Designing a minibinder against a cyanobacterial mobile element protein

The target is a mobile element protein from Cyanophyceae, possibly just one domain of it: MPIKNFLSLEEKHYLQNALKKEDRAEVRERILIFLLENDGKNYQEIADFLGCSTRTVAYWAVHGNPNNIESLQNESRKGNYHKATPEYRKLLLKVVDIEPSAFGYEFGRWTGKRLSEHLEKETGIKLSKSQIQRILKKINMSILGQNIV

The starting binder: SLEEIERIILSYEAVLLYLAGILYGLKERIRRNPNDEGARRAYRITREIYDRVYREYERIFAMYEAEKRRREAQ

Backbone model:
């Protein structure tokens, strides 16, 4: 499910004002990624609207800063950013506390793979089962064997 | 600083995952025996604690987001 209304009113107004003044086409596109996601569009819908790849949409939705339009300009790609950001971890924690059926799944419990697939759908970031396990270990907690699996 | 806020976030996340593990085990006990009154009481108490910690985590996370915006606006 898309994450609707994740921007504060001030963040939304900042992006809308920036969109009116921005002459760099790629920065305007990236501003629109945030505004469309905030309006509830998923990455595929945004990509279709903007005429770009879903990978591009996912990258900027996750790694761009909606509070700083200069972060949205092209710089040399530095490789795929896989670190578990605080934002990713917050969503992971929210999702593990919600029954899978609330998201429409027929399975009854989360596994690392199912979380990976769900979070990729929501964020466009693909982390493996092992990477999710490392995130959870980094916060100094071994899942009680079965909290995820 | 942003680093200090991030350390606090990790501490809250560690507590929340610990409590989530306890809640999961209690749910499994209740599933196996719906009349396990000890498990039901423990679940209710632990859920209240989890929810209080989560609300404070949200407040700390809002501080993180605000500090991140401030730094990137400079």
């Amino acid at each position: 499910m898309p994450i609707k209304n994740f921007l504060s009113l001030e963040e939304k107004h900042y992006l809308q004002n920036a969109l009116k003044k921005e002459d760099r086409a790629e920065v305007r596109e990236r501003i629109l990624i945030f505004l469309l996601e905030n309006d509830g569009k998923n990455y595929q819908e945004i990509a279709d609207f903007l005429g770009c790849s879903t990978r591009t949409v996912a990258y900027w939705a996750v790694h761009g800063n909606p509070n700083n339009i200069e972060s949205l300009q092209n710089e040399s790609r530095k490789g795929n950013y896989h670190k578990a950001t605080p934002e990713y971890r917050k969503l992971l924690l929210k999702v593990v506390d919600i029954e899978p059926s609330a998201f429409g799944y027929e399975f009854g419990r989360w596994t690392g793979k199912r979380l990976s697939e769900h979070l990729e759908k929501e964020t466009g970031i693909k982390l493996s089962k092992s990477q999710i396990q490392r995130i959870l270990k980094k916060i100094n907690m071994s899942i009680l064997g079965q909290n995820i699996v | 600083s942003l680093e200090e806020i991030e350390r606090i976030i990790l501490s809250y996340e560690a507590v929340l995952l610990y409590l989530a593990g306890i809640l999961y085990g209690l749910k499994e006990r209740i599933r196996r025996n719906p009349n396990d009154e000890g498990a039901r009481r423990a679940y209710r108490i632990t859920r209240e604690i989890y929810d209080r910690v989560y609300r404070e985590y949200e407040r700390i996370f809002a501080m993180y987001e605000a500090e991140k915006r401030r730094r990137e606006a400079q």

All structures and effects on binding described here come from a prediction model's assessment of the interface, not from measurement.

What happens if the binder takes Y to R at position 50 and F to V at position 61? Y50 rests against the target's D97, and F61 covers the target's P86, E87 and K90. The variant underperforms the start badly in silico, with no reliable placement on the target. Losing two aromatic surfaces at once may be the cause, but the swaps cannot be judged separately.

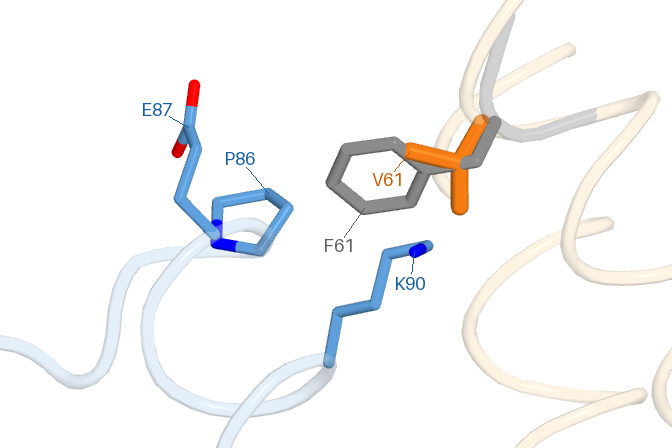
F to V at position 61, overlaid on the earlier pose near P86, E87 and K90, with the old side chain gray, the new one orange and target residues blue. Dashes in these pictures mark polar contacts in a single prediction; some don't hold up in repeat predictions, and the text doesn't count them.

How about E to D at position 13, Y to L at position 18 and K to E at position 27? The binder's E13 pairs with the target's R89 and touches L93 and I139, Y18 has no steady partner, and K27 pairs with the target's E99. These swaps are expected to reduce affinity sharply, and the model cannot settle on a complex. Plausibly the shorter acid reaches R89 poorly while E27 repels E99.

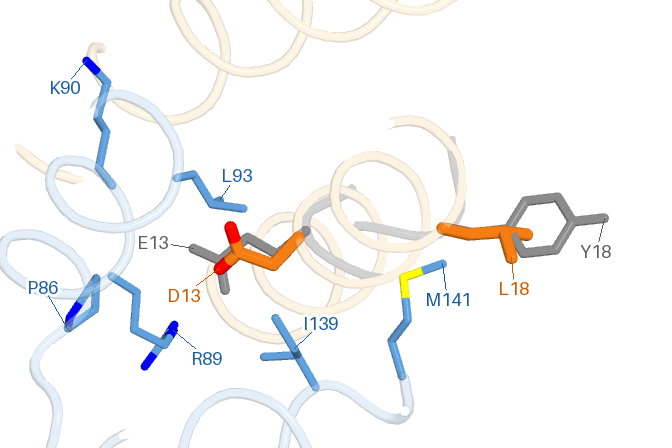
E to D at position 13 and Y to L at position 18, overlaid on the earlier pose near the target's R89, L93 and I139.

Suppose we make L to H at position 23, Y to R at position 50 and Y to M at position 54? L23 has no regular contact, Y50 lies on the target's D97, and Y54 only grazes its K90 and K94. This variant outperforms the start in silico and becomes the working design. In a shifted pose, H23 hydrogen-bonds to D97, R50 forms a salt bridge with D97 and bonds to the K94 backbone, and M54 lies against K94. The binder's E58 also gains a salt bridge to K94. Surrounding an exposed acid with hydrogen-bond donors probably helps, though the credit is shared.

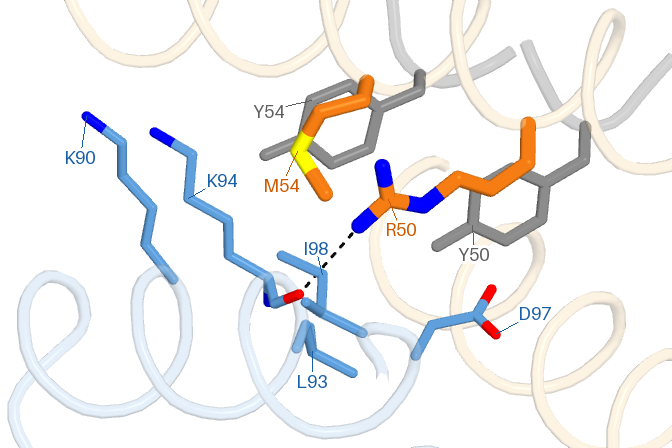
Y to R at position 50 and Y to M at position 54, beside the target's K94 and D97.

What of E to Q at position 28 with R to L at position 47? E28 makes no lasting contact, whereas R47 holds the target's D97 by both side chain and backbone. The pair underperforms in silico. Neither new residue engages the target, so the likely cost is R47's polar grip, which leucine cannot supply.

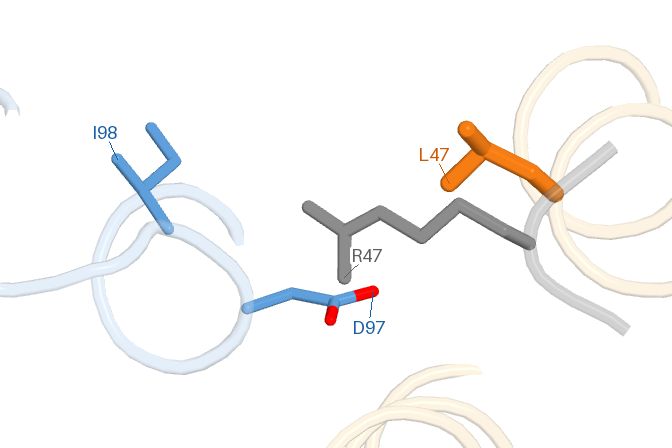
R to L at position 47, near the target's D97 and I98.

How does the working design take A to I at position 14, H to L at position 23 and F to V at position 61? A14 touches the target's I143, H23 bonds to its D97, and F61 spans its P86, E87 and K90. Affinity is expected to fall steeply, and no trustworthy pose emerges. Crowding at position 14 or the loss of histidine's hydrogen bond could contribute, but no swap is isolated.

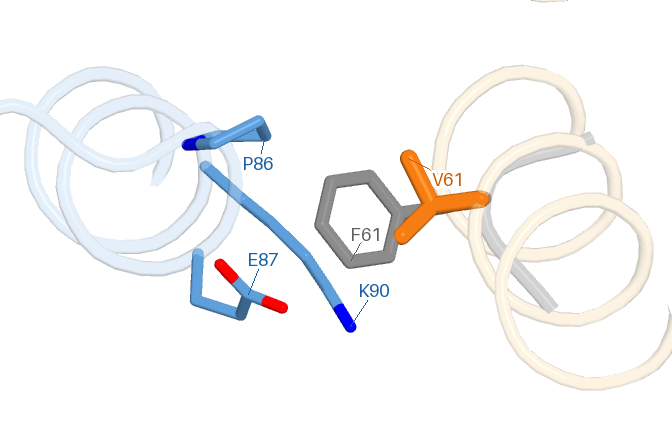
F to V at position 61, overlaid on the earlier pose by the target's P86, E87 and K90.

And A to L at position 14, E to R at position 28 and R to E at position 47? A14 sits against the target's I143, E28 is unengaged, and R47 grips the target's D97. In silico the variant underperforms by a wide margin and has no convincing docked position. An acid facing D97 should be repelled, and leucine may be too big for alanine's place.

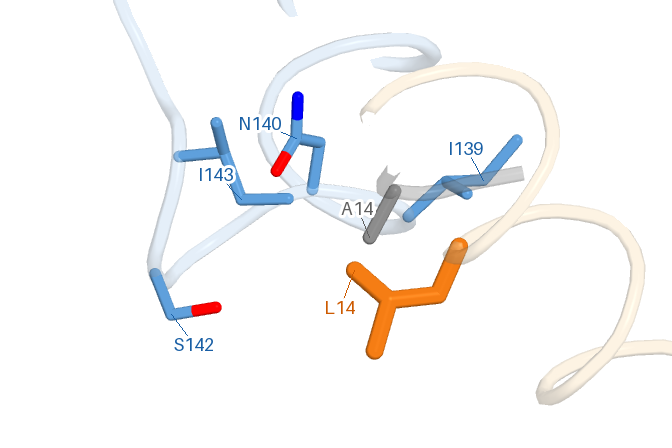
A to L at position 14, near the target's I139 and I143.

What follows from H to L at position 23, R to Q at position 50 and M to F at position 54? H23 and R50 both hold the target's D97, and M54 leans on its K94. A large reduction in affinity is expected, with the binding geometry left uncertain. Removing a hydrogen bond and a positive charge from around the same acid is a likely explanation.

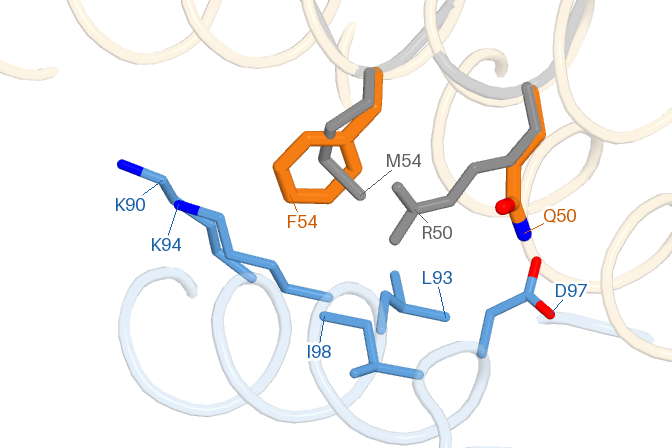
R to Q at position 50 and M to F at position 54, overlaid on the earlier pose by the target's K94 and D97.

Now, what about K to R at position 27 with F to V at position 61? K27 pairs with the target's E99, and F61 still covers its P86, E87 and K90. The combination is expected to enhance affinity, and it becomes the working design. R27 lies against E99 and reaches D97, making a salt bridge and a backbone hydrogen bond there, while V61 just brushes P86. Arginine's broad charged tip probably suits this acidic spot. Valine appeared in two variants that fared poorly, yet it is evidently tolerated in this company.

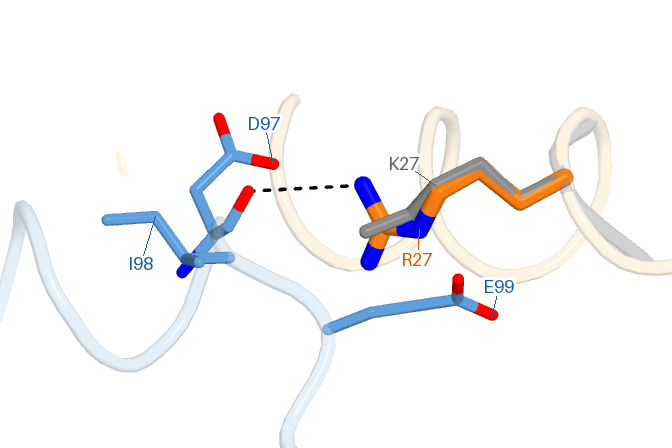
K to R at position 27, with the old binder overlaid on the new pose by the target's D97 and E99.

How much do L to M at position 17 and R to K at position 50 matter? L17 nestles against the target's L136 and I139, and R50 pairs with its D97. The variant underperforms heavily in silico. M17 adds the target's L93 and K50 keeps the salt bridge, but the pose shifts and the binder's L10, A14 and A20 each lose a contact. Even conservative swaps may upset the seating of the first helix, though these contacts hardly explain so large a drop.

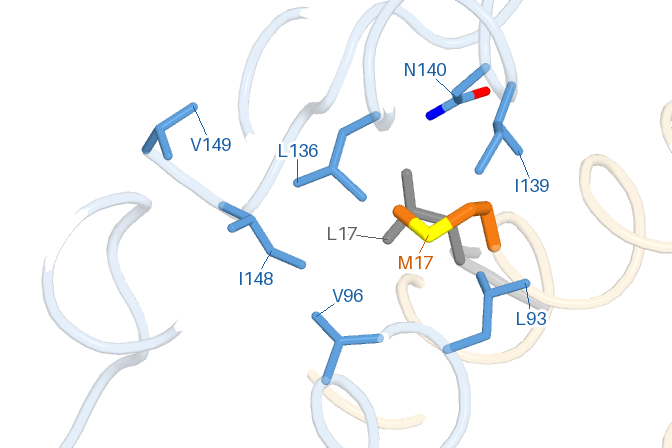
L to M at position 17, among the target's L93, L136 and I139.

What if we use L to I at position 17 and A to F at position 20? L17 meets the target's L136 and I139, and A20 its V96 and D97. The expected effect is reduced affinity. Both new side chains touch more of the target, with I17 adding L93, N140 and L144, and F20 adding I148. But the binder moves, and its L10 leaves I139 and S142. Extra bulk in one place seems to cost fit elsewhere.

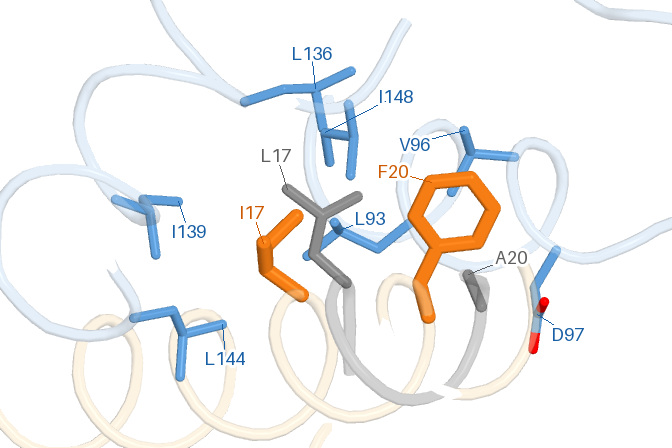
L to I at position 17 and A to F at position 20, with the target's L93, V96, I139 and I148.

Where do E to D at position 28, R to S at position 50 and Y to R at position 57 lead? E28 has no steady partner, R50 pairs with the target's D97, and Y57 lies across its K90 and L93. This set is expected to reduce affinity greatly. The binder docks differently, with S50 skimming the target's E122 and R57 meeting G124 and I125. Losing both a salt bridge and an aromatic contact probably undermines the original site.

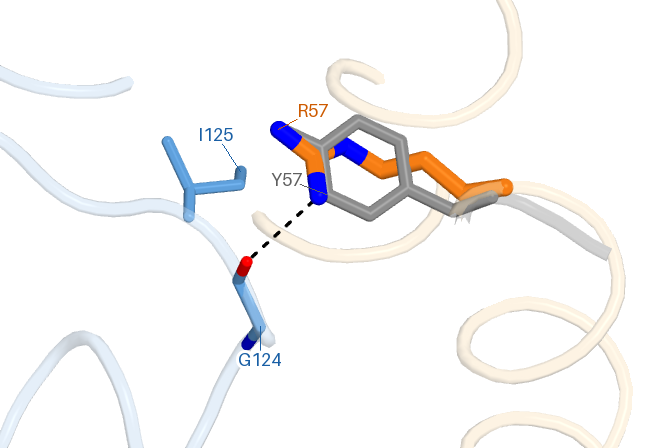
Y to R at position 57, with the old binder overlaid on the new pose by the target's G124 and I125.

What comes of L to M at position 17, R to Y at position 47 and E to D at position 72? L17 contacts the target's L136 and I139, R47 holds its D97, and E72 has no lasting contact. The result underperforms the working design in silico. Y47 keeps the backbone hydrogen bond but cannot form the salt bridge. M17 again adds L93 in a shifted pose, and the binder's L10 and A20 again lose contacts. The missing charge and the methionine are both suspects.

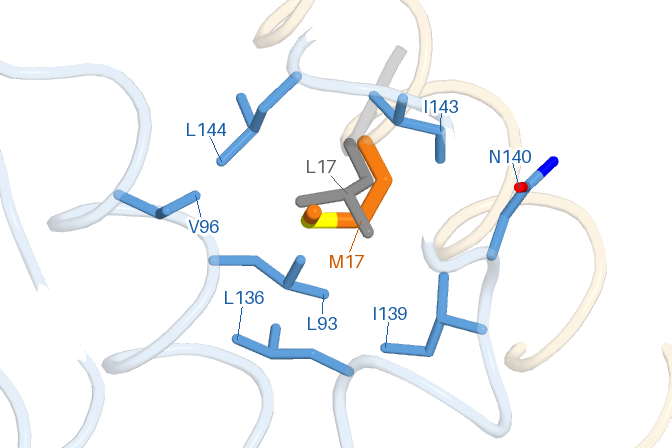
L to M at position 17, near the target's L93, L136, I139 and I143.

Take L to W at position 10, R to E at position 27 and V to I at position 61: which way does it go? L10 touches the target's K138, I139 and S142, R27 engages its D97 and E99, and V61 grazes its P86. Reduced affinity is expected. I61 sits against P86 and K90, but W10 retains only K138, and E27 puts a negative charge beside E99. Repulsion and lost hydrophobic packing likely outweigh any gain.

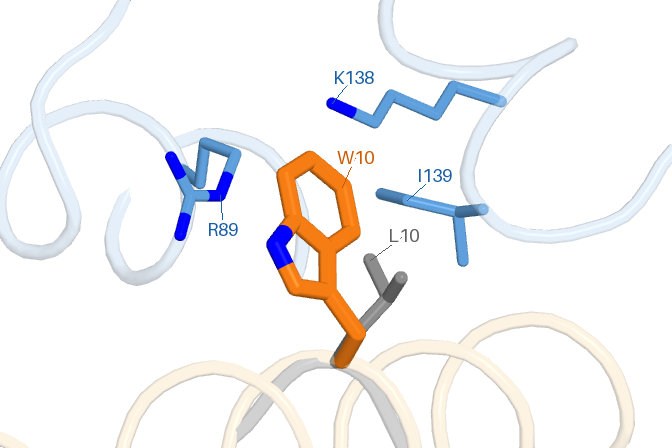
L to W at position 10, with the old binder overlaid on the new pose by the target's K138 and I139.

How about L to Y at position 19 and M to P at position 54? L19 scarcely reaches the target's D97, while M54 rests on its L93 and K94. The variant falls far behind in silico, with no dependable pose. Proline lacks the backbone NH that a helix relies on, so it may distort the binder's second helix.

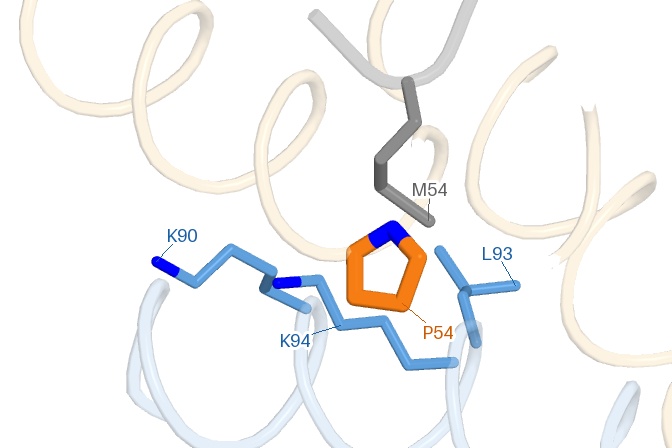
M to P at position 54, overlaid on the earlier pose near the target's L93 and K94.

What do A to Y at position 20, Y to Q at position 24 and E to P at position 58 do? A20 touches the target's V96 and D97, Y24 its R109, and E58 lies on its K90 and pairs with K94. They are expected to reduce affinity severely, and the model finds no clear placement. Proline removes a salt bridge and probably strains the helix, while tyrosine may crowd position 20.

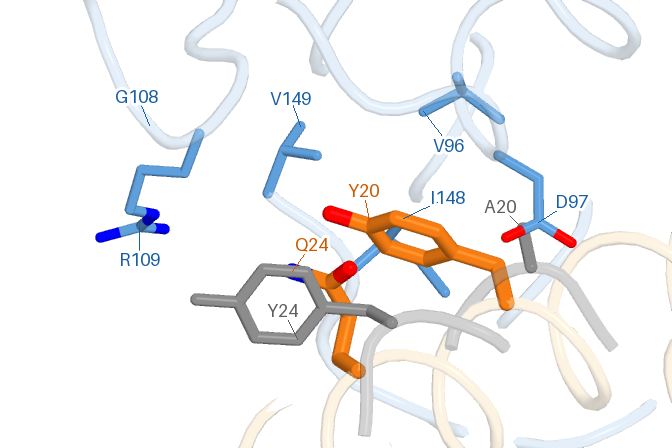
A to Y at position 20 and Y to Q at position 24, near the target's V96, D97 and R109.

And A to G at position 14, H to Y at position 23 and R to F at position 27? A14 meets the target's I143, while H23 and R27 bond to its D97. This variant strongly underperforms in silico and cannot be docked with confidence. Bulky neutral rings are probably poor partners for the acidic patch, and glycine tends to loosen a helix.

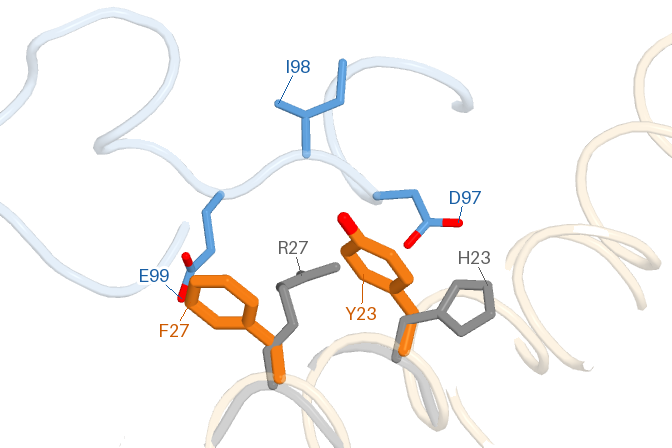
R to F at position 27 and H to Y at position 23, overlaid on the earlier pose by the target's D97 and E99.

What should we expect from Y to L at position 24 and Y to F at position 57? Y24 leans on the target's R109, and Y57 on its K90 and L93. The pair outperforms the working design in silico and takes its place. L24 has no steady contact and F57 keeps only K90, but the pose shifts so that the binder's I9, E13 and L17 gain packing against the target's P86, R89 and L93, respectively. Trimming the tyrosines may let the first helix settle better, though neither swap was tried alone.

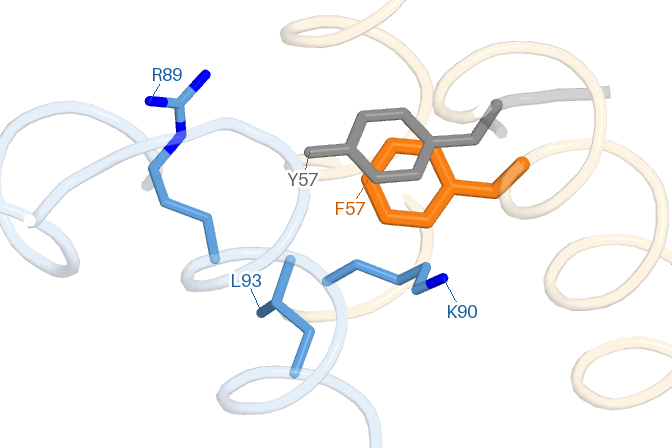
Y to F at position 57, beside the target's R89, K90 and L93.

What happens with S to W at position 11 and E to I at position 13? S11 hydrogen-bonds to the target's Q146, and E13 pairs with its R89 while touching L93 and I139. A steep loss of affinity is expected, and the predicted complex is unreliable. Isoleucine cannot pair with R89, and tryptophan is probably too large to stand in for serine.

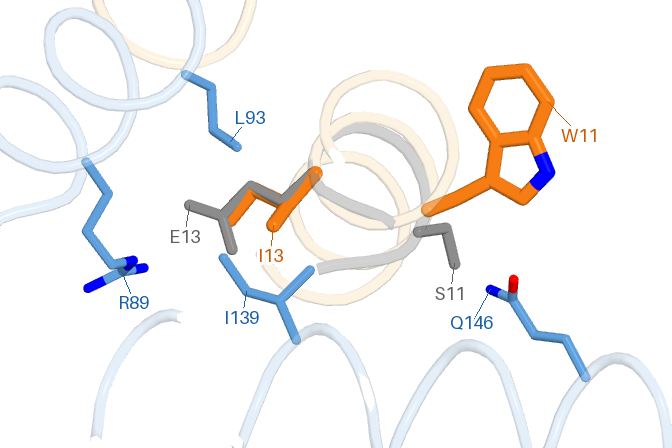
S to W at position 11 and E to I at position 13, overlaid on the earlier pose by the target's R89 and Q146.

How do L to K at position 10 and R to H at position 27 fare? L10 rests on the target's I139 and S142, and R27 forms salt bridges with both its D97 and E99. They underperform markedly in silico. K10 makes no steady contact, and H27 hydrogen-bonds to E99 but no longer reaches D97. A charged residue likely suits I139 poorly, and a short, mostly neutral ring is a weak substitute for arginine.

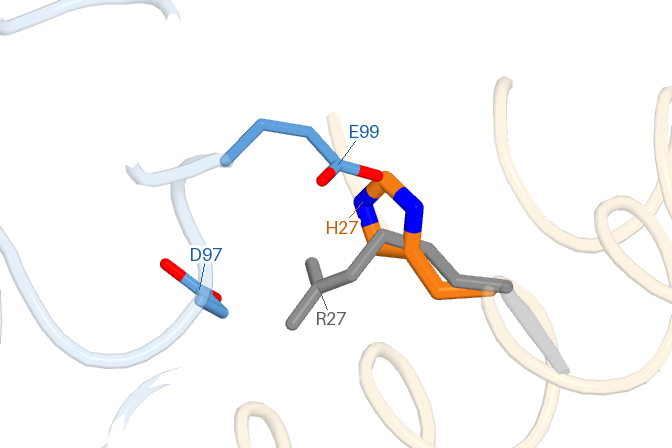
R to H at position 27, with the old binder overlaid on the new pose by the target's D97 and E99.

The best design overall therefore carries H23, L24, R27, R50, M54, F57 and V61. It far outperforms the start in silico, and its interface is predicted with confidence.

Its sequence: SLEEIERIILSYEAVLLYLAGIHLGLRERIRRNPNDEGARRAYRITREIRDRVMREFERIVAMYEAEKRRREAQ

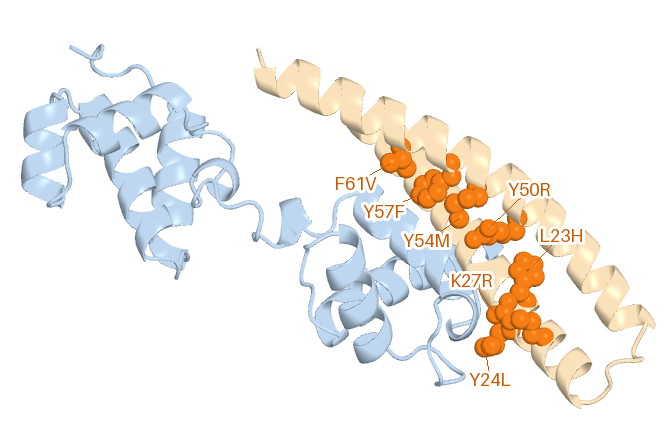
The whole final complex, with the target pale blue, the binder pale orange and the side chains that differ from the start as orange spheres.

So what does this target want? The predictions favor positive charge and hydrogen-bond donors around its D97 and E99, supplied by arginines at binder positions 27, 47 and 50 and histidine at 23. They favor glutamates at binder positions 13 and 58, opposite the target's R89 and K94. For the target's hydrophobic patch of L93, L136, I139 and I143, they favor leucines at binder positions 10 and 17 and alanine at 14, with small residues nearby at 11 and 20. The binder's M54, F57 and V61 provide nonpolar cover along the target helix from P86 to K94.

Because swaps were always tried in groups, these preferences remain inferences. The predictions argue against acids facing D97 or E99, extra bulk at positions 10, 11, 14 and 20, and proline or glycine within the helices. They also caution against choosing a side chain just because it touches more of the target, since its neighbors may lose their fit.